Researcher: How does a binder grip a surface where a greasy tryptophan sits among charged and polar groups? That is the problem on this KTSC domain-containing protein from Xanthomonas.

The target is: MNAPLCIPLIDVESRQIAAIGHDAASQTLAVRFKNWKGEITSLYHYDNVTADDYAALQAAESKGGHFNKVIKADPVRWPYRKVEDRPLSDAA

The starting minibinder is: HSNANLSPAERAMHARIRRILQRILRIMLRILERIVAFMRRQGFSRRAIRRVHRQFDRIGNPILQTIENLSQ

Modeller: Every structure and binding effect here is predicted by computation, not measured in a laboratory. Residues are the binder's unless called the target's.

Researcher: The first trial combines L29→E, N61→T, N69→Q and Q72→E. L29 and N61 contact target W36, N69 hydrogen-bonds to target N68, and Q72 grazes the surface. True or false: binding weakens.

Modeller: True, it is predicted to weaken, and no reliable pose emerges. Putting charge against the tryptophan may be costly, but no replacement is isolated.

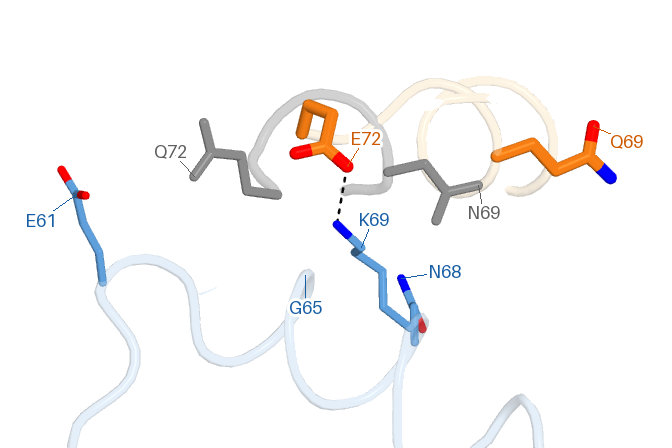
Q72→E and N69→Q near target E61, N68 and K69, with old side chains gray, new ones orange and target residues blue. The close-ups each come from a single predicted structure, whose polar contacts are dashed; the discussion ignores those that don't recur across predictions.

Researcher: Next come L25→I, D57→S, L64→F and E68→D. The first three positions touch target W36, while E68 hydrogen-bonds to target S14 and R15. Does this hurt binding?

Modeller: Yes, predicted binding suffers badly. The pose is uncertain, so contacts cannot identify the cause.

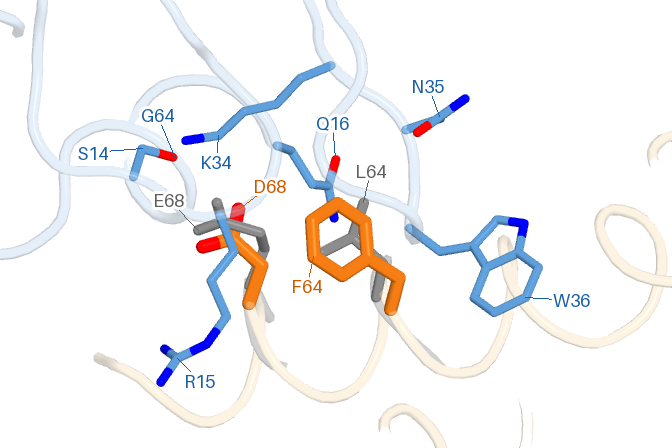
E68→D and L64→F beside target S14, R15, Q16 and W36.

Researcher: Do L25→Y, F56→L, L64→H and Q72→S favour binding or disfavour it? L25, F56 and L64 all rest against target W36.

Modeller: They strongly disfavour it in the model, leaving no dependable placement. Together they may distort the hydrophobic pocket around that ring.

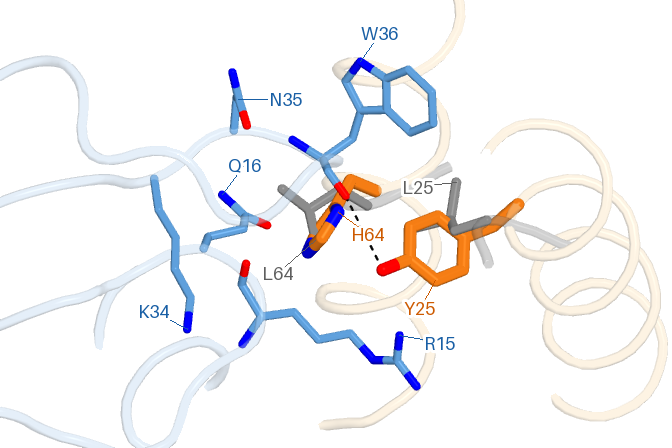
L64→H and L25→Y near target R15, Q16 and W36.

Researcher: E68→Y alone replaces the glutamate bonded to target S14 and the target R15 backbone. True or false: this makes a weaker binder.

Modeller: True, as computed. Tyrosine lies against target Q16 without those hydrogen bonds, and L64 loses target R15 and Q16. A new salt bridge from R50 to target D90 apparently cannot compensate.

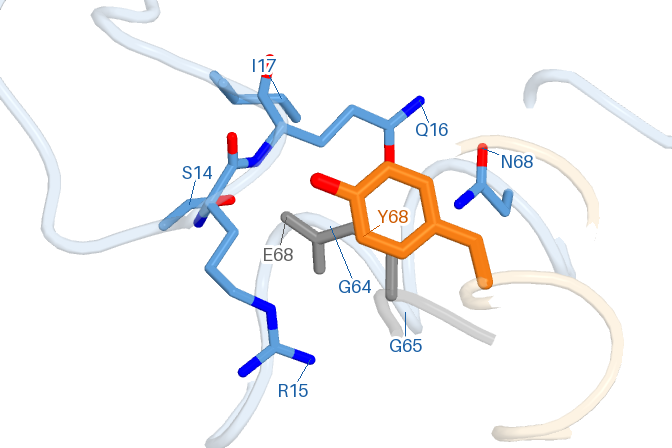
E68→Y with target S14, R15, Q16 and G64.

Researcher: Q72→P changes the last residue, which only brushes target E61 and its surroundings. Does it hurt binding?

Modeller: No, it is predicted to help greatly, and this becomes the current lead. Proline nestles against target E61, R11 gains a salt bridge to that glutamate, and Q65 hydrogen-bonds to target N68 and K72. The rigid ring may settle the binder's tail.

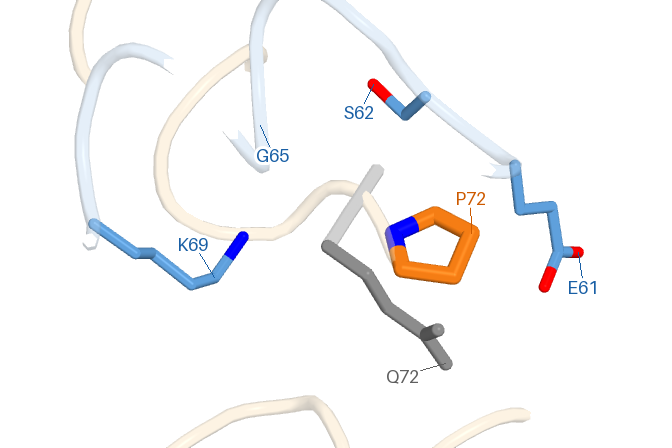
Q72→P near target E61, S62 and K69.

Researcher: With proline carried forward, L64→K replaces a leucine touching target R15, Q16, N35 and W36. Is that favourable or unfavourable?

Modeller: Highly unfavourable, by prediction. Lysine keeps target N35 and W36 and bonds to the target R15 backbone, but the new R11 and Q65 links vanish. This snug position probably accommodates charge poorly.

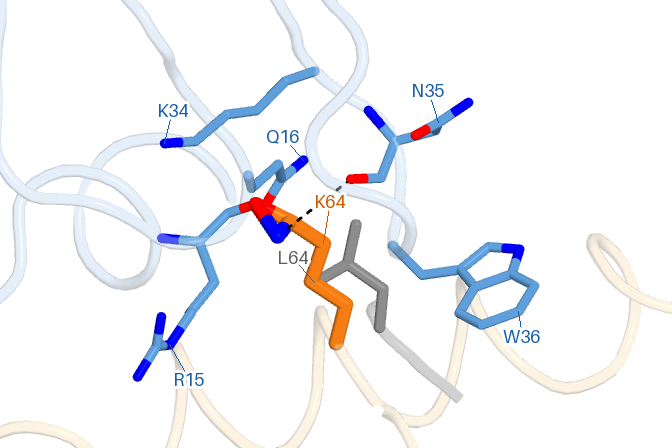
L64→K among target R15, Q16, N35 and W36.

Researcher: Take R11→H, L25→W, L64→H and E68→Y. R11 pairs with target E61, both leucines touch target W36, and E68 holds the target backbone. True or false: binding weakens.

Modeller: True, modelled binding drops sharply, with no trustworthy pose. The added rings might crowd the interface.

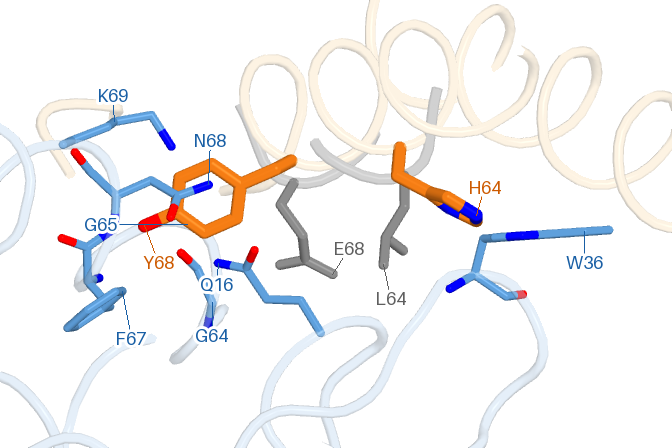
E68→Y and L64→H, laid onto the earlier pose, near target Q16, W36 and G64.

Researcher: Now H1→N, Q22→M, Q65→E and S71→G. H1 has no steady partner, Q22 touches target R15, Q65 bonds to target N68 and K72, and S71 makes a backbone hydrogen bond with target K69. Do these hurt?

Modeller: No, they improve predicted binding, and all four enter the current lead. E65 forms a salt bridge with target K72 and leans on target N68. M22 still meets target R15, N1 skims target E61, and N69 takes over the bond to target K69. The charge pair plausibly helps, though it is not tested alone.

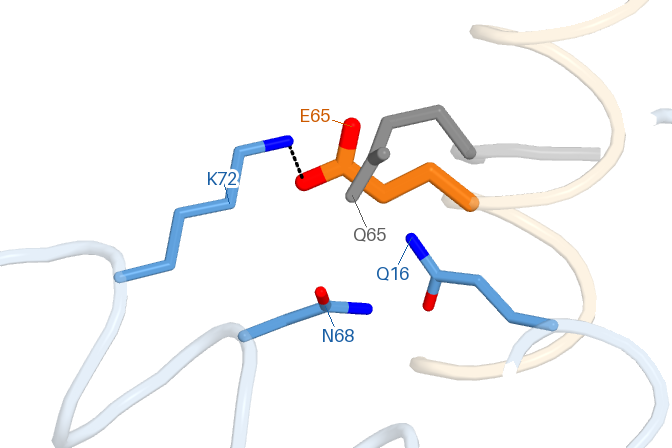
Q65→E beside target Q16, N68 and K72.

Researcher: E68 now hydrogen-bonds to target S14 and the backbone of target R15 and Q16. Does E68→G favour binding or disfavour it?

Modeller: It heavily disfavours computed binding. Glycine makes only glancing contact, presumably because it has no side chain to reach that loop. It may also loosen the helix.

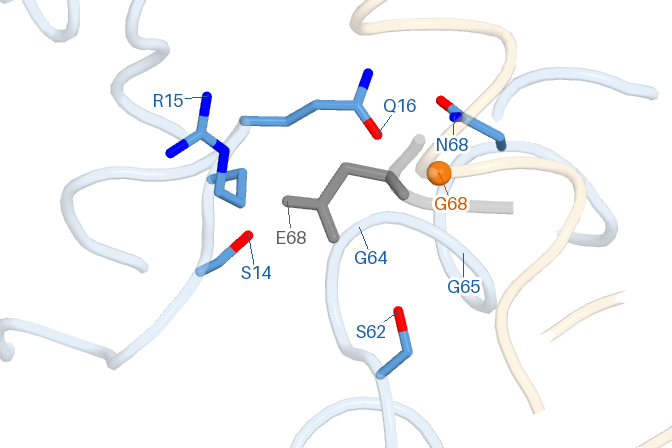
E68→G facing target S14, R15 and Q16.

Researcher: L64→F enlarges the leucine lying between target R15, Q16, N35 and W36. True or false: binding gets weaker.

Modeller: True, much weaker in the prediction. Phenylalanine keeps all but target R15, while N69 loses its bonds to target N68 and K69. Taken with lysine, this suggests that leucine's shape matters as well as its hydrophobicity.

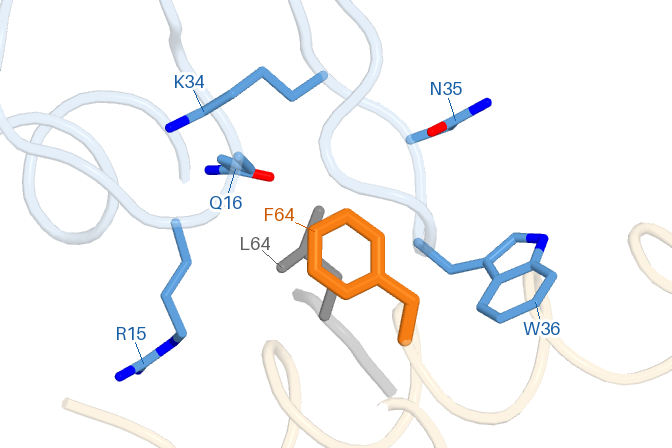
L64→F among target R15, Q16, N35 and W36.

Researcher: E68→Q keeps the length of the side chain holding the target's S14 to Q16 loop. Does it hurt?

Modeller: Yes, it is expected to hurt binding severely. Glutamine touches target Q16 and G64, but the hydrogen bonds disappear. A charged carboxylate probably accepts them better than a neutral amide.

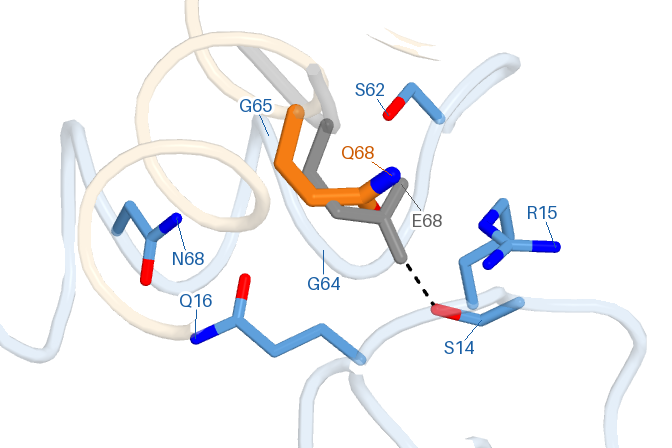
E68→Q beside target S14, R15, Q16 and G64.

Researcher: Consider N1→H, M22→Q, E65→Q and P72→D. N1 grazes target E61, while M22, E65 and P72 meet target R15, K72 and E61, respectively. Favourable or unfavourable?

Modeller: Very unfavourable for predicted binding. Q65 gives up the salt bridge, and D72 brings negative charge close to target E61. Lost attraction and added repulsion could both contribute.

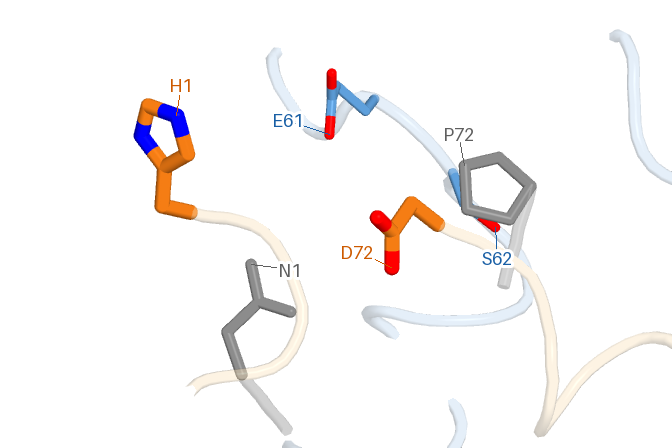
P72→D and N1→H near target E61 and S62, with the old binder laid onto the new pose.

Researcher: M22→Q, E65→Q, G71→A and P72→D alter those same partners of target R15, K72 and E61, plus an unengaged glycine. True or false: binding weakens.

Modeller: True, the computed loss is large. The salt bridge goes again, and D72 has no steady partner, so repulsion alone seems unlikely to explain both trials.

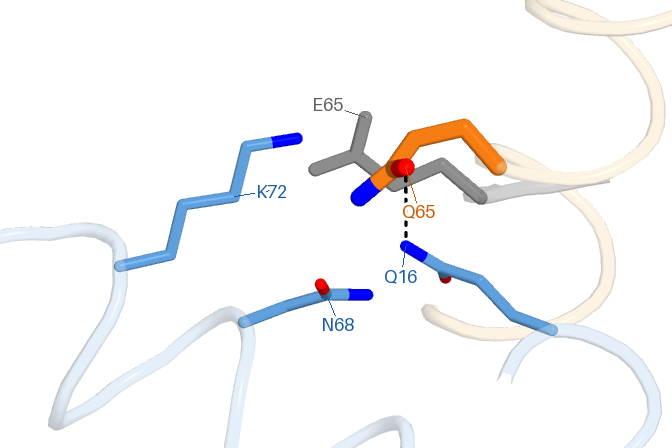
E65→Q near target Q16, N68 and K72.

Researcher: What about N5→G, M22→E, F44→Y and H53→E? M22 touches target R15, H53 hydrogen-bonds to target K37, and the others lack lasting contacts. Does binding suffer?

Modeller: No, predicted binding is essentially unchanged, so the current lead stays. E22 gains a salt bridge with target R15, but E53 hardly reaches target K37, and D57 loses its bridge to that lysine. Gains and losses may cancel.

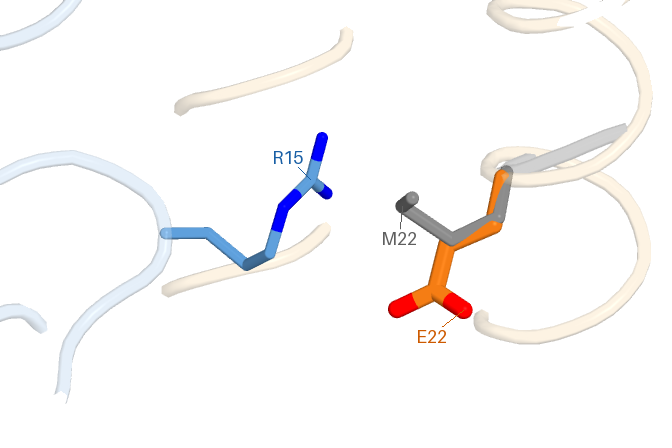
M22→E beside target R15.

Researcher: E68→Y returns on this lead, again replacing the hydrogen-bond partner of target S14, R15 and Q16. Does it favour binding or disfavour it?

Modeller: It strongly disfavours modelled binding. Tyrosine retains the glutamate's contacts here, so those do not explain it. L64 loses target N35 and N69 its bond to target N68, hinting that bulk, as well as lost charge, matters.

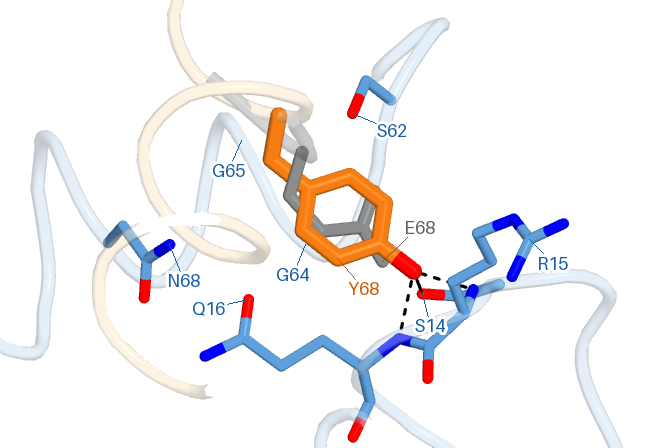
E68→Y against target S14, R15, Q16 and G64.

Researcher: Next are R11→P, H53→M, N61→S and E65→K. R11 now lacks a steady partner, while the others bond to target K37, W36 and K72, respectively. True or false: binding declines.

Modeller: True, steeply, in the model. Those bonds all disappear. Lysine cannot pair with target K72, and proline may disrupt the first helix, but their separate effects are unknown.

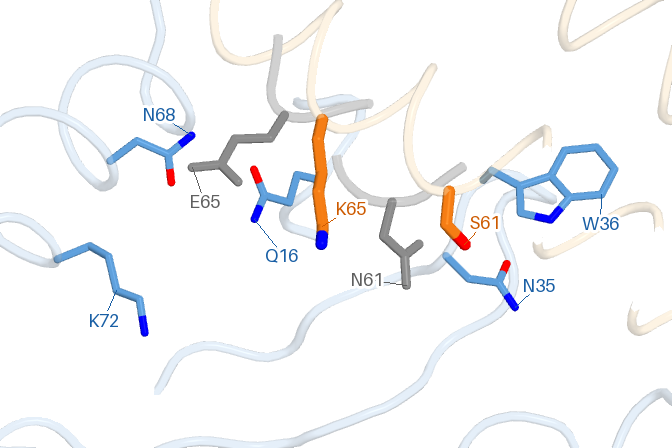
E65→K and N61→S near target W36, N68 and K72.

Researcher: Do L29→D, R46→E, F56→Y and E65→Q hurt binding? L29 and F56 flank target W36, E65 pairs with target K72, and R46 has no stable contact.

Modeller: Yes, predicted binding is far poorer, with no clear pose. A more polar tryptophan pocket and a neutralised E65 are both plausible causes.

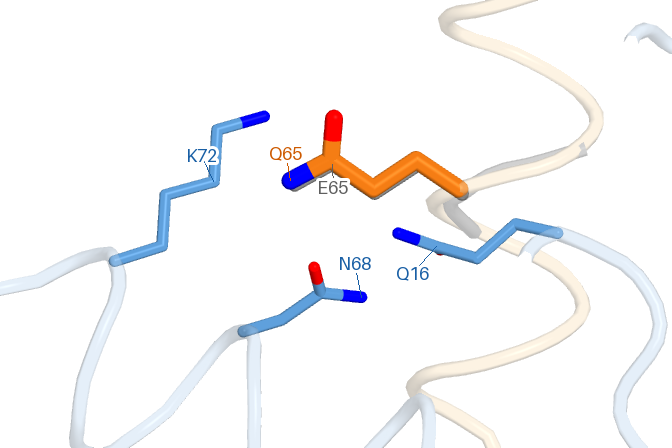
E65→Q with target Q16, N68 and K72.

Researcher: Take R50→K, N61→W, L64→N and I67→E. R50 is unengaged, N61 bonds to the target W36 backbone, and L64 and I67 touch target R15. Favourable or unfavourable?

Modeller: Markedly unfavourable, as computed, and the placement is unresolved. Losing hydrophobic packing while adding bulk at position 61 may spoil the fit.

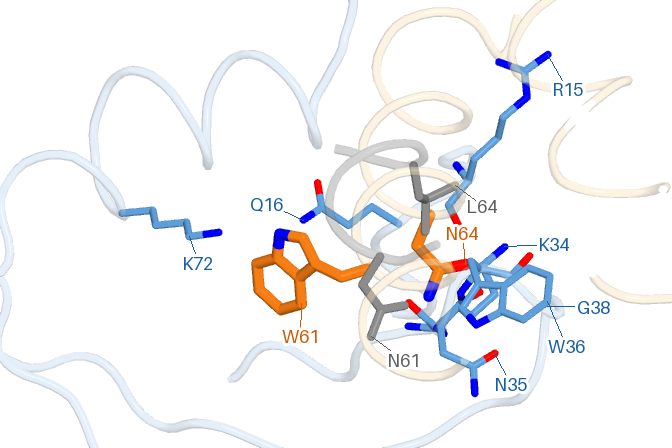
L64→N and N61→W, laid onto the earlier pose, near target R15, N35 and W36.

Researcher: E68→D shortens the acid holding target S14, R15 and Q16. True or false: this makes a weaker binder.

Modeller: True, far weaker by prediction. Aspartate still bonds to target S14 and Q16 and adds a backbone hydrogen bond with target S62, but loses target R15. The position seems to need glutamate's reach and charge together.

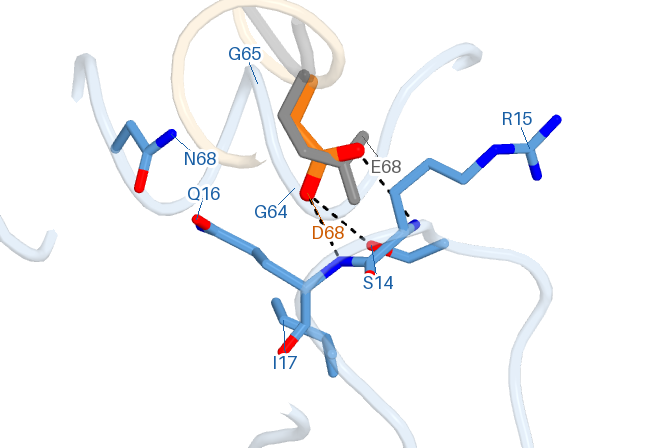
E68→D beside target S14, R15, Q16 and G64.

Researcher: Which design comes out best overall?

Modeller: The one carrying Q72→P plus H1→N, Q22→M, Q65→E and S71→G, predicted to bind far better than the start.

Its sequence is: NSNANLSPAERAMHARIRRILMRILRIMLRILERIVAFMRRQGFSRRAIRRVHRQFDRIGNPILETIENLGP

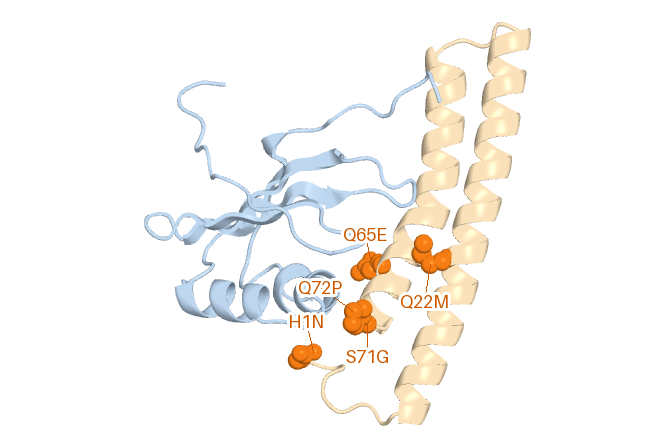
The whole final complex, with the target pale blue, the binder pale orange and side chains differing from the start as orange spheres.

Researcher: So what does this target want from a binder?

Modeller: The predictions favour a hydrophobic pocket for target W36, built from L25, M28, L29, L32, F56 and L64, with hydrogen bonds from D57 and N61. Most of that pocket is probed only in combinations, if at all. Single replacements give firmer support to leucine at 64, glutamate at 68 against the target's S14 to Q16 loop, and proline at 72 beside target E61. An acid at 65 facing target K72 also looks useful, though it is never isolated. The predictions argue against charge or extra bulk at 64, a shorter, neutral or aromatic side chain at 68 and, less certainly, polar replacements in the pocket or an acid at 72.